The target was the putative RelE-like toxin protein of Escherichia coli.

Target sequence: MRYQVKFREDALKEWQKLDKAIQQQFAKKLKKCCDNPHIPSAKLRGIKDCYKIKLRASGFRLVYQVIDEQLIIAVVAVGKRERSDVYNLASERMR

Starting minibinder sequence: SEEEAEALKQQFMYLIFILLMNDLSEEEKAEIRRLAAEIRERLERMGAPDYIDDDMVEQFESLL

Backbone model:
Amino acid sequence: MRYQVKFREDALKEWQKLDKAIQQQFAKKLKKCCDNPHIPSAKLRGIKDCYKIKLRASGFRLVYQVIDEQLIIAVVAVGKRERSDVYNLASERMR
Amino acid sequence: SEEEAEALKQQFMYLIFILLMNDLSEEEKAEIRRLAAEIRERLERMGAPDYIDDDMVEQFESLL
Repeated sequence: MRYQVKFREDALKEWQKLDKAIQQQFAKKLKKCCDNPHIPSAKLRGIKDCYKIKLRASGFRLVYQVIDEQLIIAVVAVGKRERSDVYNLASERMR
Repeated sequence: SEEEAEALKQQFMYLIFILLMNDLSEEEKAEIRRLAAEIRERLERMGAPDYIDDDMVEQFESLL
């Protein structure tokens, strides 16, 4: 029932560059997603089974894919909106 | 090799992530500490201890 979080290699490199405070904020949100990752309001259009997490104050975004068969939340991309288009990166990585 | 050192750094970061995501028992934390020490020992033997910088170590220790 509880999902495990895993990272794509390129997403892990992006995660490593985040400030510790930003990592903690995402981890808190990801922890909640592990109980139920299918959040309709967060679902991305055009990328199968992908969802977004936003840190409104800092402008950081994270995209994860839900793999129900393996109970995995796969982090696909993370970054700041002003510096990169995280949603375009996620779309390219999911092809 | 650089590939092995990078993989070990990623494993260490993954241990930090596990600590961030979970409320671990003392036995589970002890296992995480043991794995982290093995990763750091391997990097030292390879001549690449700086792959895990001081900020990573500080973050790891702050979560135990």

None of these binders was made or assayed, and every structure and binding outcome described is a computed prediction.

The first variant changed binder Ala36 to Gly, and computed binding stayed level. Neither residue at this helix 2 position made lasting contact with the target, so the lost methyl group had no evident role in recognition. The starting design remained the template.

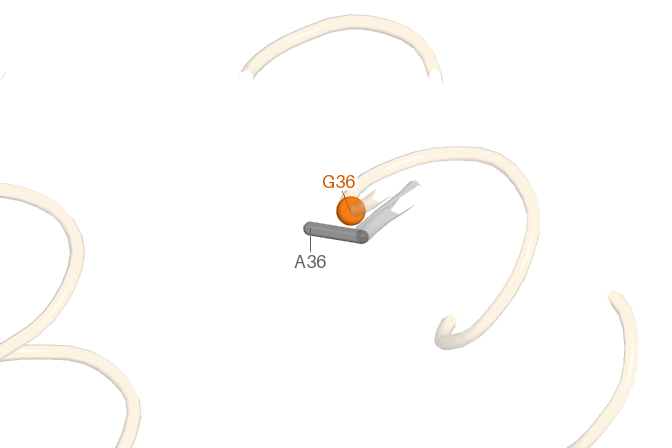
Ala36 to Gly, with the old side chain gray and the new one orange; target residues, blue in close-ups, are too distant to appear here. The close-ups each come from a single predicted structure, whose polar contacts are dashed; the discussion ignores those that don't recur across predictions.

Tyr14 to Leu, in helix 1, was predicted to be harmless but brought no gain and was not kept. Tyrosine had rested against target Phe7, whereas leucine lay against target Leu12, and binder Asp23 lost its salt bridge to target Lys31. One hydrophobic contact apparently substituted for another.

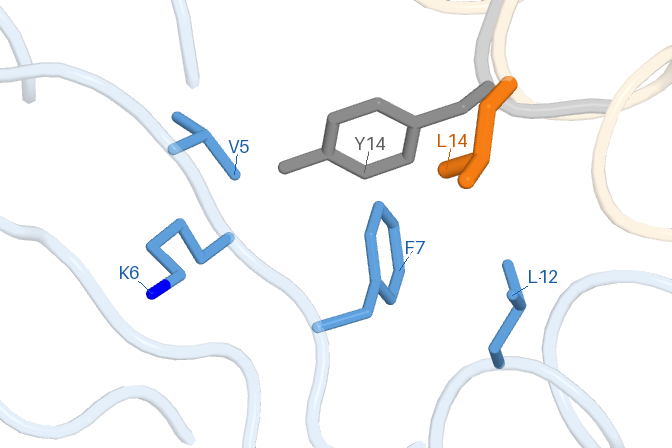
Tyr14 to Leu beside target Val5, Lys6, Phe7 and Leu12.

A variant combining Tyr14 to Arg, Glu41 to Arg and Gln59 to Asn came out far behind in the prediction. In the template, Tyr14 met target Phe7, Gln59 in helix 3 touched target Lys20 and hydrogen-bonded to target Gln23, and Glu41 in helix 2 had no stable partner on the target. The variant could not be placed reliably, so contacts could not show which edit was responsible.

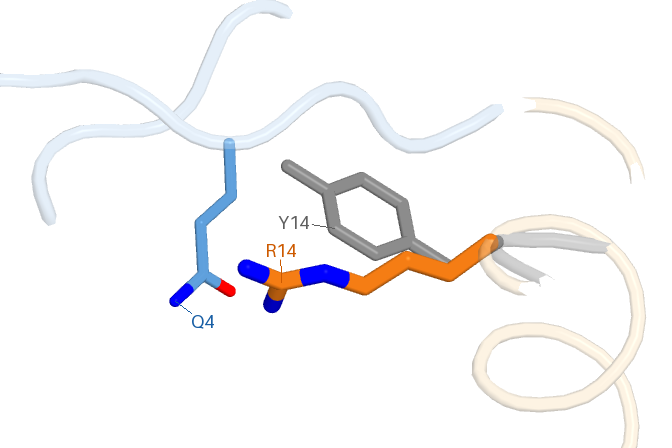
Tyr14 to Arg near target Gln4, with the old binder laid onto the new pose.

Glu6 to Asp, Gln10 to Leu and Tyr14 to Arg, all in helix 1, gave a better predicted binder, which became the template. Gln10 had touched only target Leu12, but Leu10 also reached Glu9 and Lys13, whose methylene groups can offer a nonpolar surface despite their charged tips. Position 14 moved from target Phe7 to Leu12, and position 6 gave up marginal contacts with target Lys13 and Gln16. The broader packing of Leu10 was a plausible cause, although no edit was isolated.

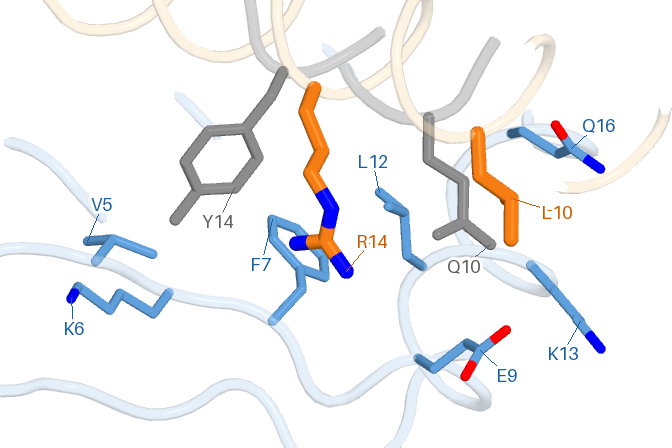
Gln10 to Leu and Tyr14 to Arg among target residues including Phe7, Glu9, Leu12 and Lys13.

With Leu20 to Gln in helix 1, computed binding went down. Leucine had packed against target Ala27 and formed a backbone hydrogen bond to Lys31, while glutamine only grazed these residues, Trp15 and Gln23. Binder Met13 also lost contact with target Trp15. A polar amide was probably a poor partner for the methyl group of Ala27.

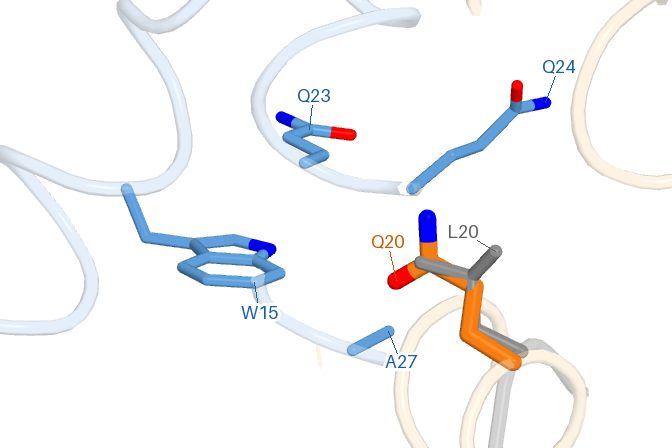
Leu20 to Gln facing target Trp15, Gln23, Gln24 and Ala27.

Asp55 to Arg, in helix 3, was predicted to be helpful and was carried forward. Aspartate had merely brushed target Lys20, whereas arginine hydrogen-bonded to the backbone of target Gln16 and Leu18. Its long side chain ends in donors suited to backbone carbonyls, which probably explained the gain from this single edit.

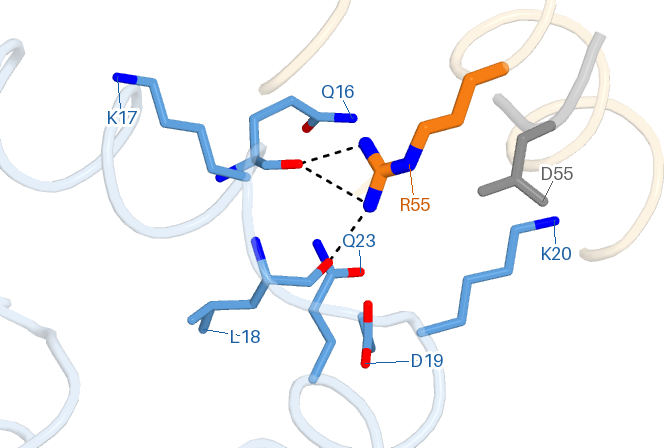
Asp55 to Arg alongside target Gln16 through Lys20 and Gln23.

Changing binder Ile16 to Ala left the prediction essentially unchanged, and the template was retained. Neither side chain at this helix 1 position engaged the target consistently. Elsewhere, target Lys20 lost its packing with binder Gln59 and gained a hydrogen bond from binder Ser62.

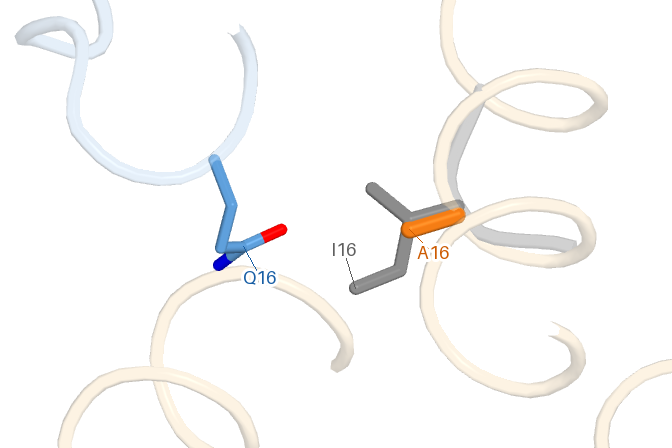
Binder Ile16 to Ala near target Gln16.

Ala37 to Asp with Gln59 to Asn came out even in the prediction and was not adopted. Position 37, in helix 2, stayed out of the interface. The shorter Asn59 kept the hydrogen bond to target Gln23 but no longer lay against Lys20. New contacts from binder Met56 to target Gln16 and from binder Ser62 to target Lys20 may have compensated.

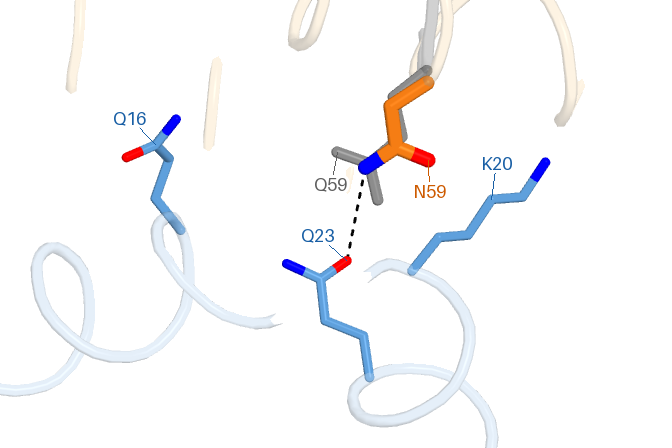
Gln59 to Asn with target Gln16, Lys20 and Gln23.

Leu10 to Tyr together with Arg55 to Tyr made a much poorer predicted binder. Tyr10 kept leucine's packing partners and added a hydrogen bond to target Glu9. Tyr55 bonded to the target backbone at Leu18 and Lys20, where arginine had used Gln16 and Leu18. Binder Arg14 and Leu20, however, lost their packing against target Leu12 and Ala27, respectively. The bulky rings may have unseated helix 1, but the contacts did not readily explain so large a loss.

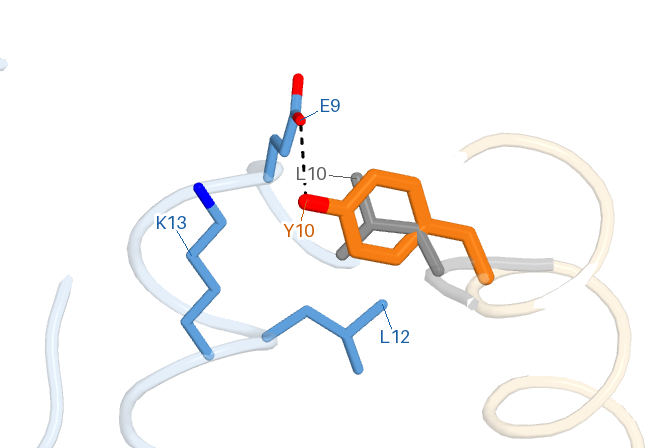
Leu10 to Tyr against target Glu9, Leu12 and Lys13.

The variant carrying Arg14 to Ile, Leu20 to Asn and Met21 to Ile was far less likely to bind, by the model. Arg14 had met target Leu12 and the backbone of Phe7, Leu20 had covered target Gln23 and Ala27, and Met21 had spanned target Ala27, Leu30 and Lys31. No dependable binding geometry emerged for the variant, perhaps because so much of the contact face of helix 1 changed at once.

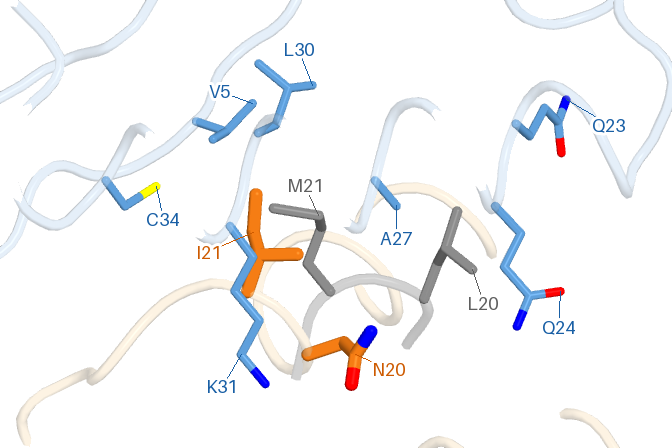
Met21 to Ile and Leu20 to Asn, with target residues including Gln23, Ala27, Leu30 and Lys31.

Pairing Leu20 to Gln with Arg45 to Glu was predicted to be harmful. Position 45, in helix 2, had no persistent target contact before or after. Gln20 exchanged leucine's packing against target Gln23 and Ala27 for hydrogen bonds to Trp15 and Gln23 and a backbone bond to Lys31. Polar groups must shed water to form such bonds, so these may not have repaid the lost packing.

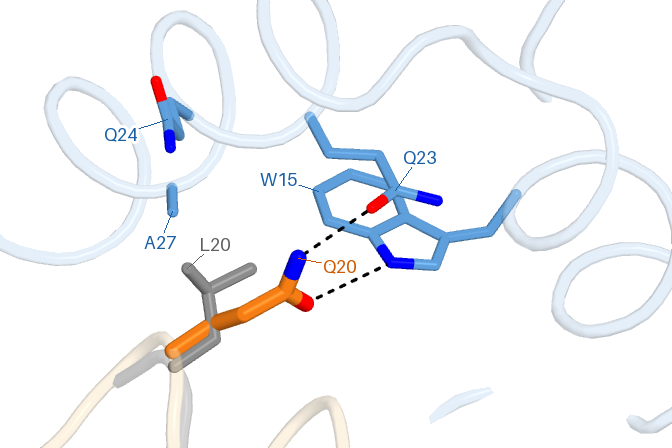
Leu20 to Gln amid target Trp15, Gln23, Gln24 and Ala27.

Leu20 to His alone sent computed binding sharply down. Histidine touched and hydrogen-bonded to target Gln23 and made a backbone bond to Lys31, but lacked leucine's contact with Ala27. Binder Leu10 also parted from target Leu12, and binder Gln59 from target Lys20. As with glutamine, polar contacts seemed a poor replacement for an aliphatic fit, and the template kept Leu20.

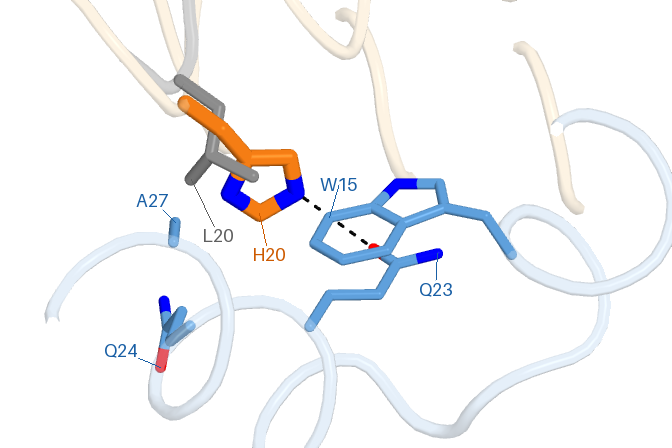
Leu20 to His beside target Trp15, Gln23, Gln24 and Ala27.

Reverting Asp6 to Glu made no appreciable difference to predicted binding, so Asp6 stayed. Aspartate had held no steady contact, and the longer glutamate only skimmed target Lys13 and Gln16. Either acid appeared acceptable at this edge of the interface.

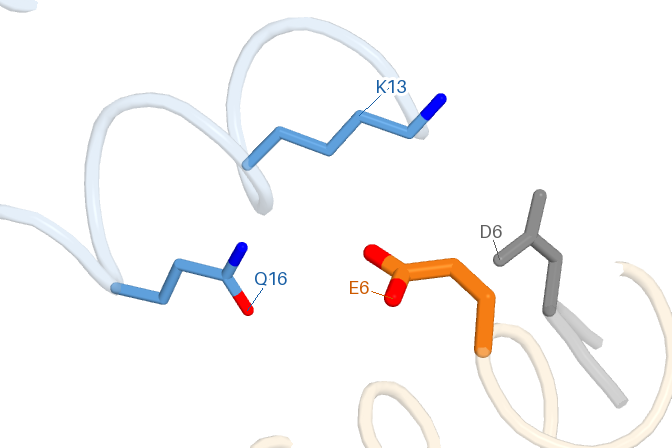
Asp6 to Glu near target Lys13 and Gln16.

Glu3 to Arg with Lys9 to Met, both in helix 1, came out far ahead in the prediction and became the template. Neither original residue had engaged the target steadily. Arg3 did not either, and Met9 only brushed target Lys13, while binder Met56 gained packing against target Gln16. Removing a positive charge near target Lys13 may have eased repulsion, but the contacts left the size of the gain unexplained, and neither edit was tried alone.

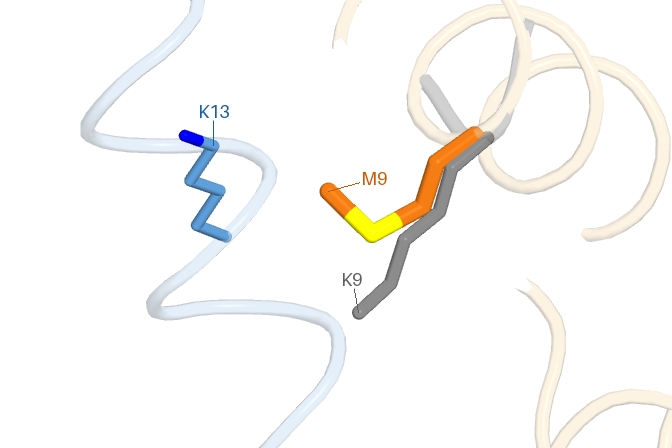
Lys9 to Met next to target Lys13.

Met21 to Ile combined with Gln59 to Asn yielded a poorer predicted binder. The branched Ile21 kept target Leu30 and Lys31 but traded Ala27 for Val5. Gln59 had hydrogen-bonded to target Gln16 and Gln23 and leaned on Lys20, whereas Asn59 retained only a glancing contact with Lys20. The earlier tolerance of Asn59 cast suspicion on Ile21, but asparagine had then kept its bond to Gln23, so either edit could have contributed.

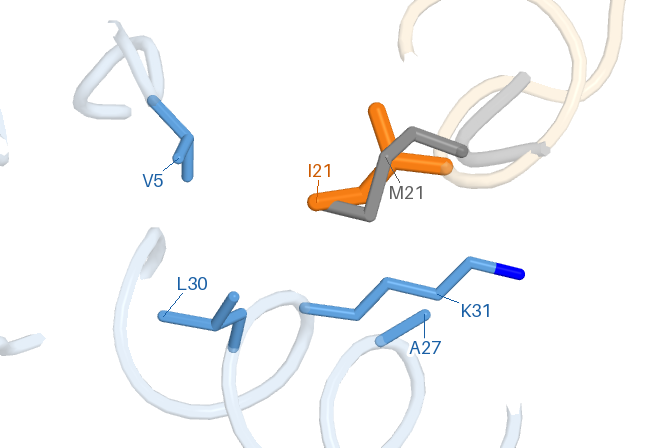
Met21 to Ile among target Val5, Ala27, Leu30 and Lys31.

Asp6 to Gln, Met13 to Gln and Met56 to Thr were together predicted to be very harmful. In this template Asp6 formed a salt bridge with target Lys13, which neutral Gln6 could not replace. Position 13 kept target Gln16 but lost Leu12, and the short Thr56 no longer reached target Gln16. Binder Arg55 also lost its bonds to the target backbone, and Gln59 its bond to target Gln16, suggesting a disturbance spread across helices 1 and 3.

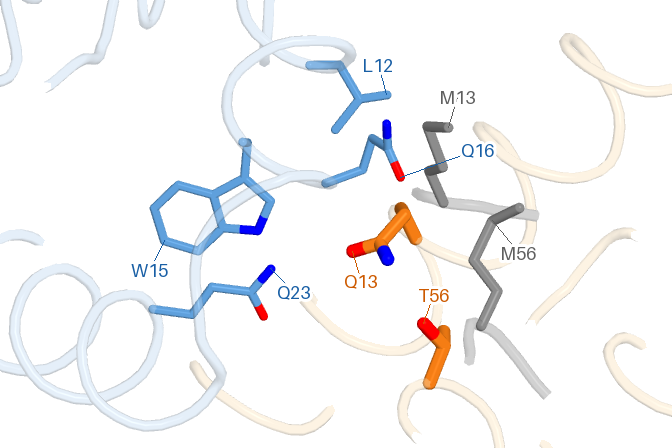
Met13 to Gln and Met56 to Thr around target Leu12, Trp15, Gln16 and Gln23.

The best design overall was the template carrying Glu3 to Arg, Glu6 to Asp, Lys9 to Met, Gln10 to Leu, Tyr14 to Arg and Asp55 to Arg. It was a far better predicted binder than the start, and its interface was modelled with confidence.

Final sequence: SEREADALMLQFMRLIFILLMNDLSEEEKAEIRRLAAEIRERLERMGAPDYIDDRMVEQFESLL

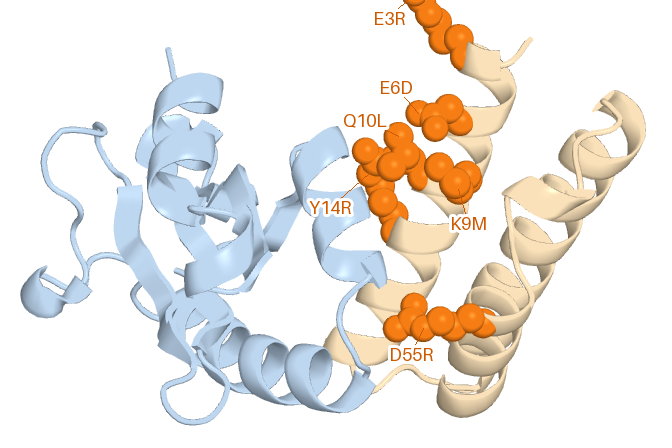
The whole final complex, with the target pale blue, the binder pale orange and side chains that differ from the start as orange spheres.

Against this target, the predictions favored a largely hydrophobic face on binder helix 1: Leu10 across target Glu9, Leu12 and Lys13; Met13 on target Leu12 and Gln16; the unedited aromatic Phe17 on target Val5, Phe7 and Trp15; Leu20 on target Gln23 and Ala27; and Met21 on target Ala27, Leu30 and Lys31. Binder position 14 accommodated tyrosine, leucine or, in suitable company, arginine, and position 6 accepted either acid near target Lys13. Arg3 and Met9 were favored as a pair despite little direct contact. On helix 3, the predictions favored long side chains: Arg55 donating hydrogen bonds to the target backbone, Met56 lying against target Gln16, and the Gln59 amide bonding to target Gln16 and Gln23.

The clearest thing to avoid was a polar residue at binder position 20, even one that added hydrogen bonds. Tyrosines at positions 10 and 55, isoleucine at 21, and polar replacements for Met13 and Met56 were also disfavored in the predictions, although each was seen only alongside other edits.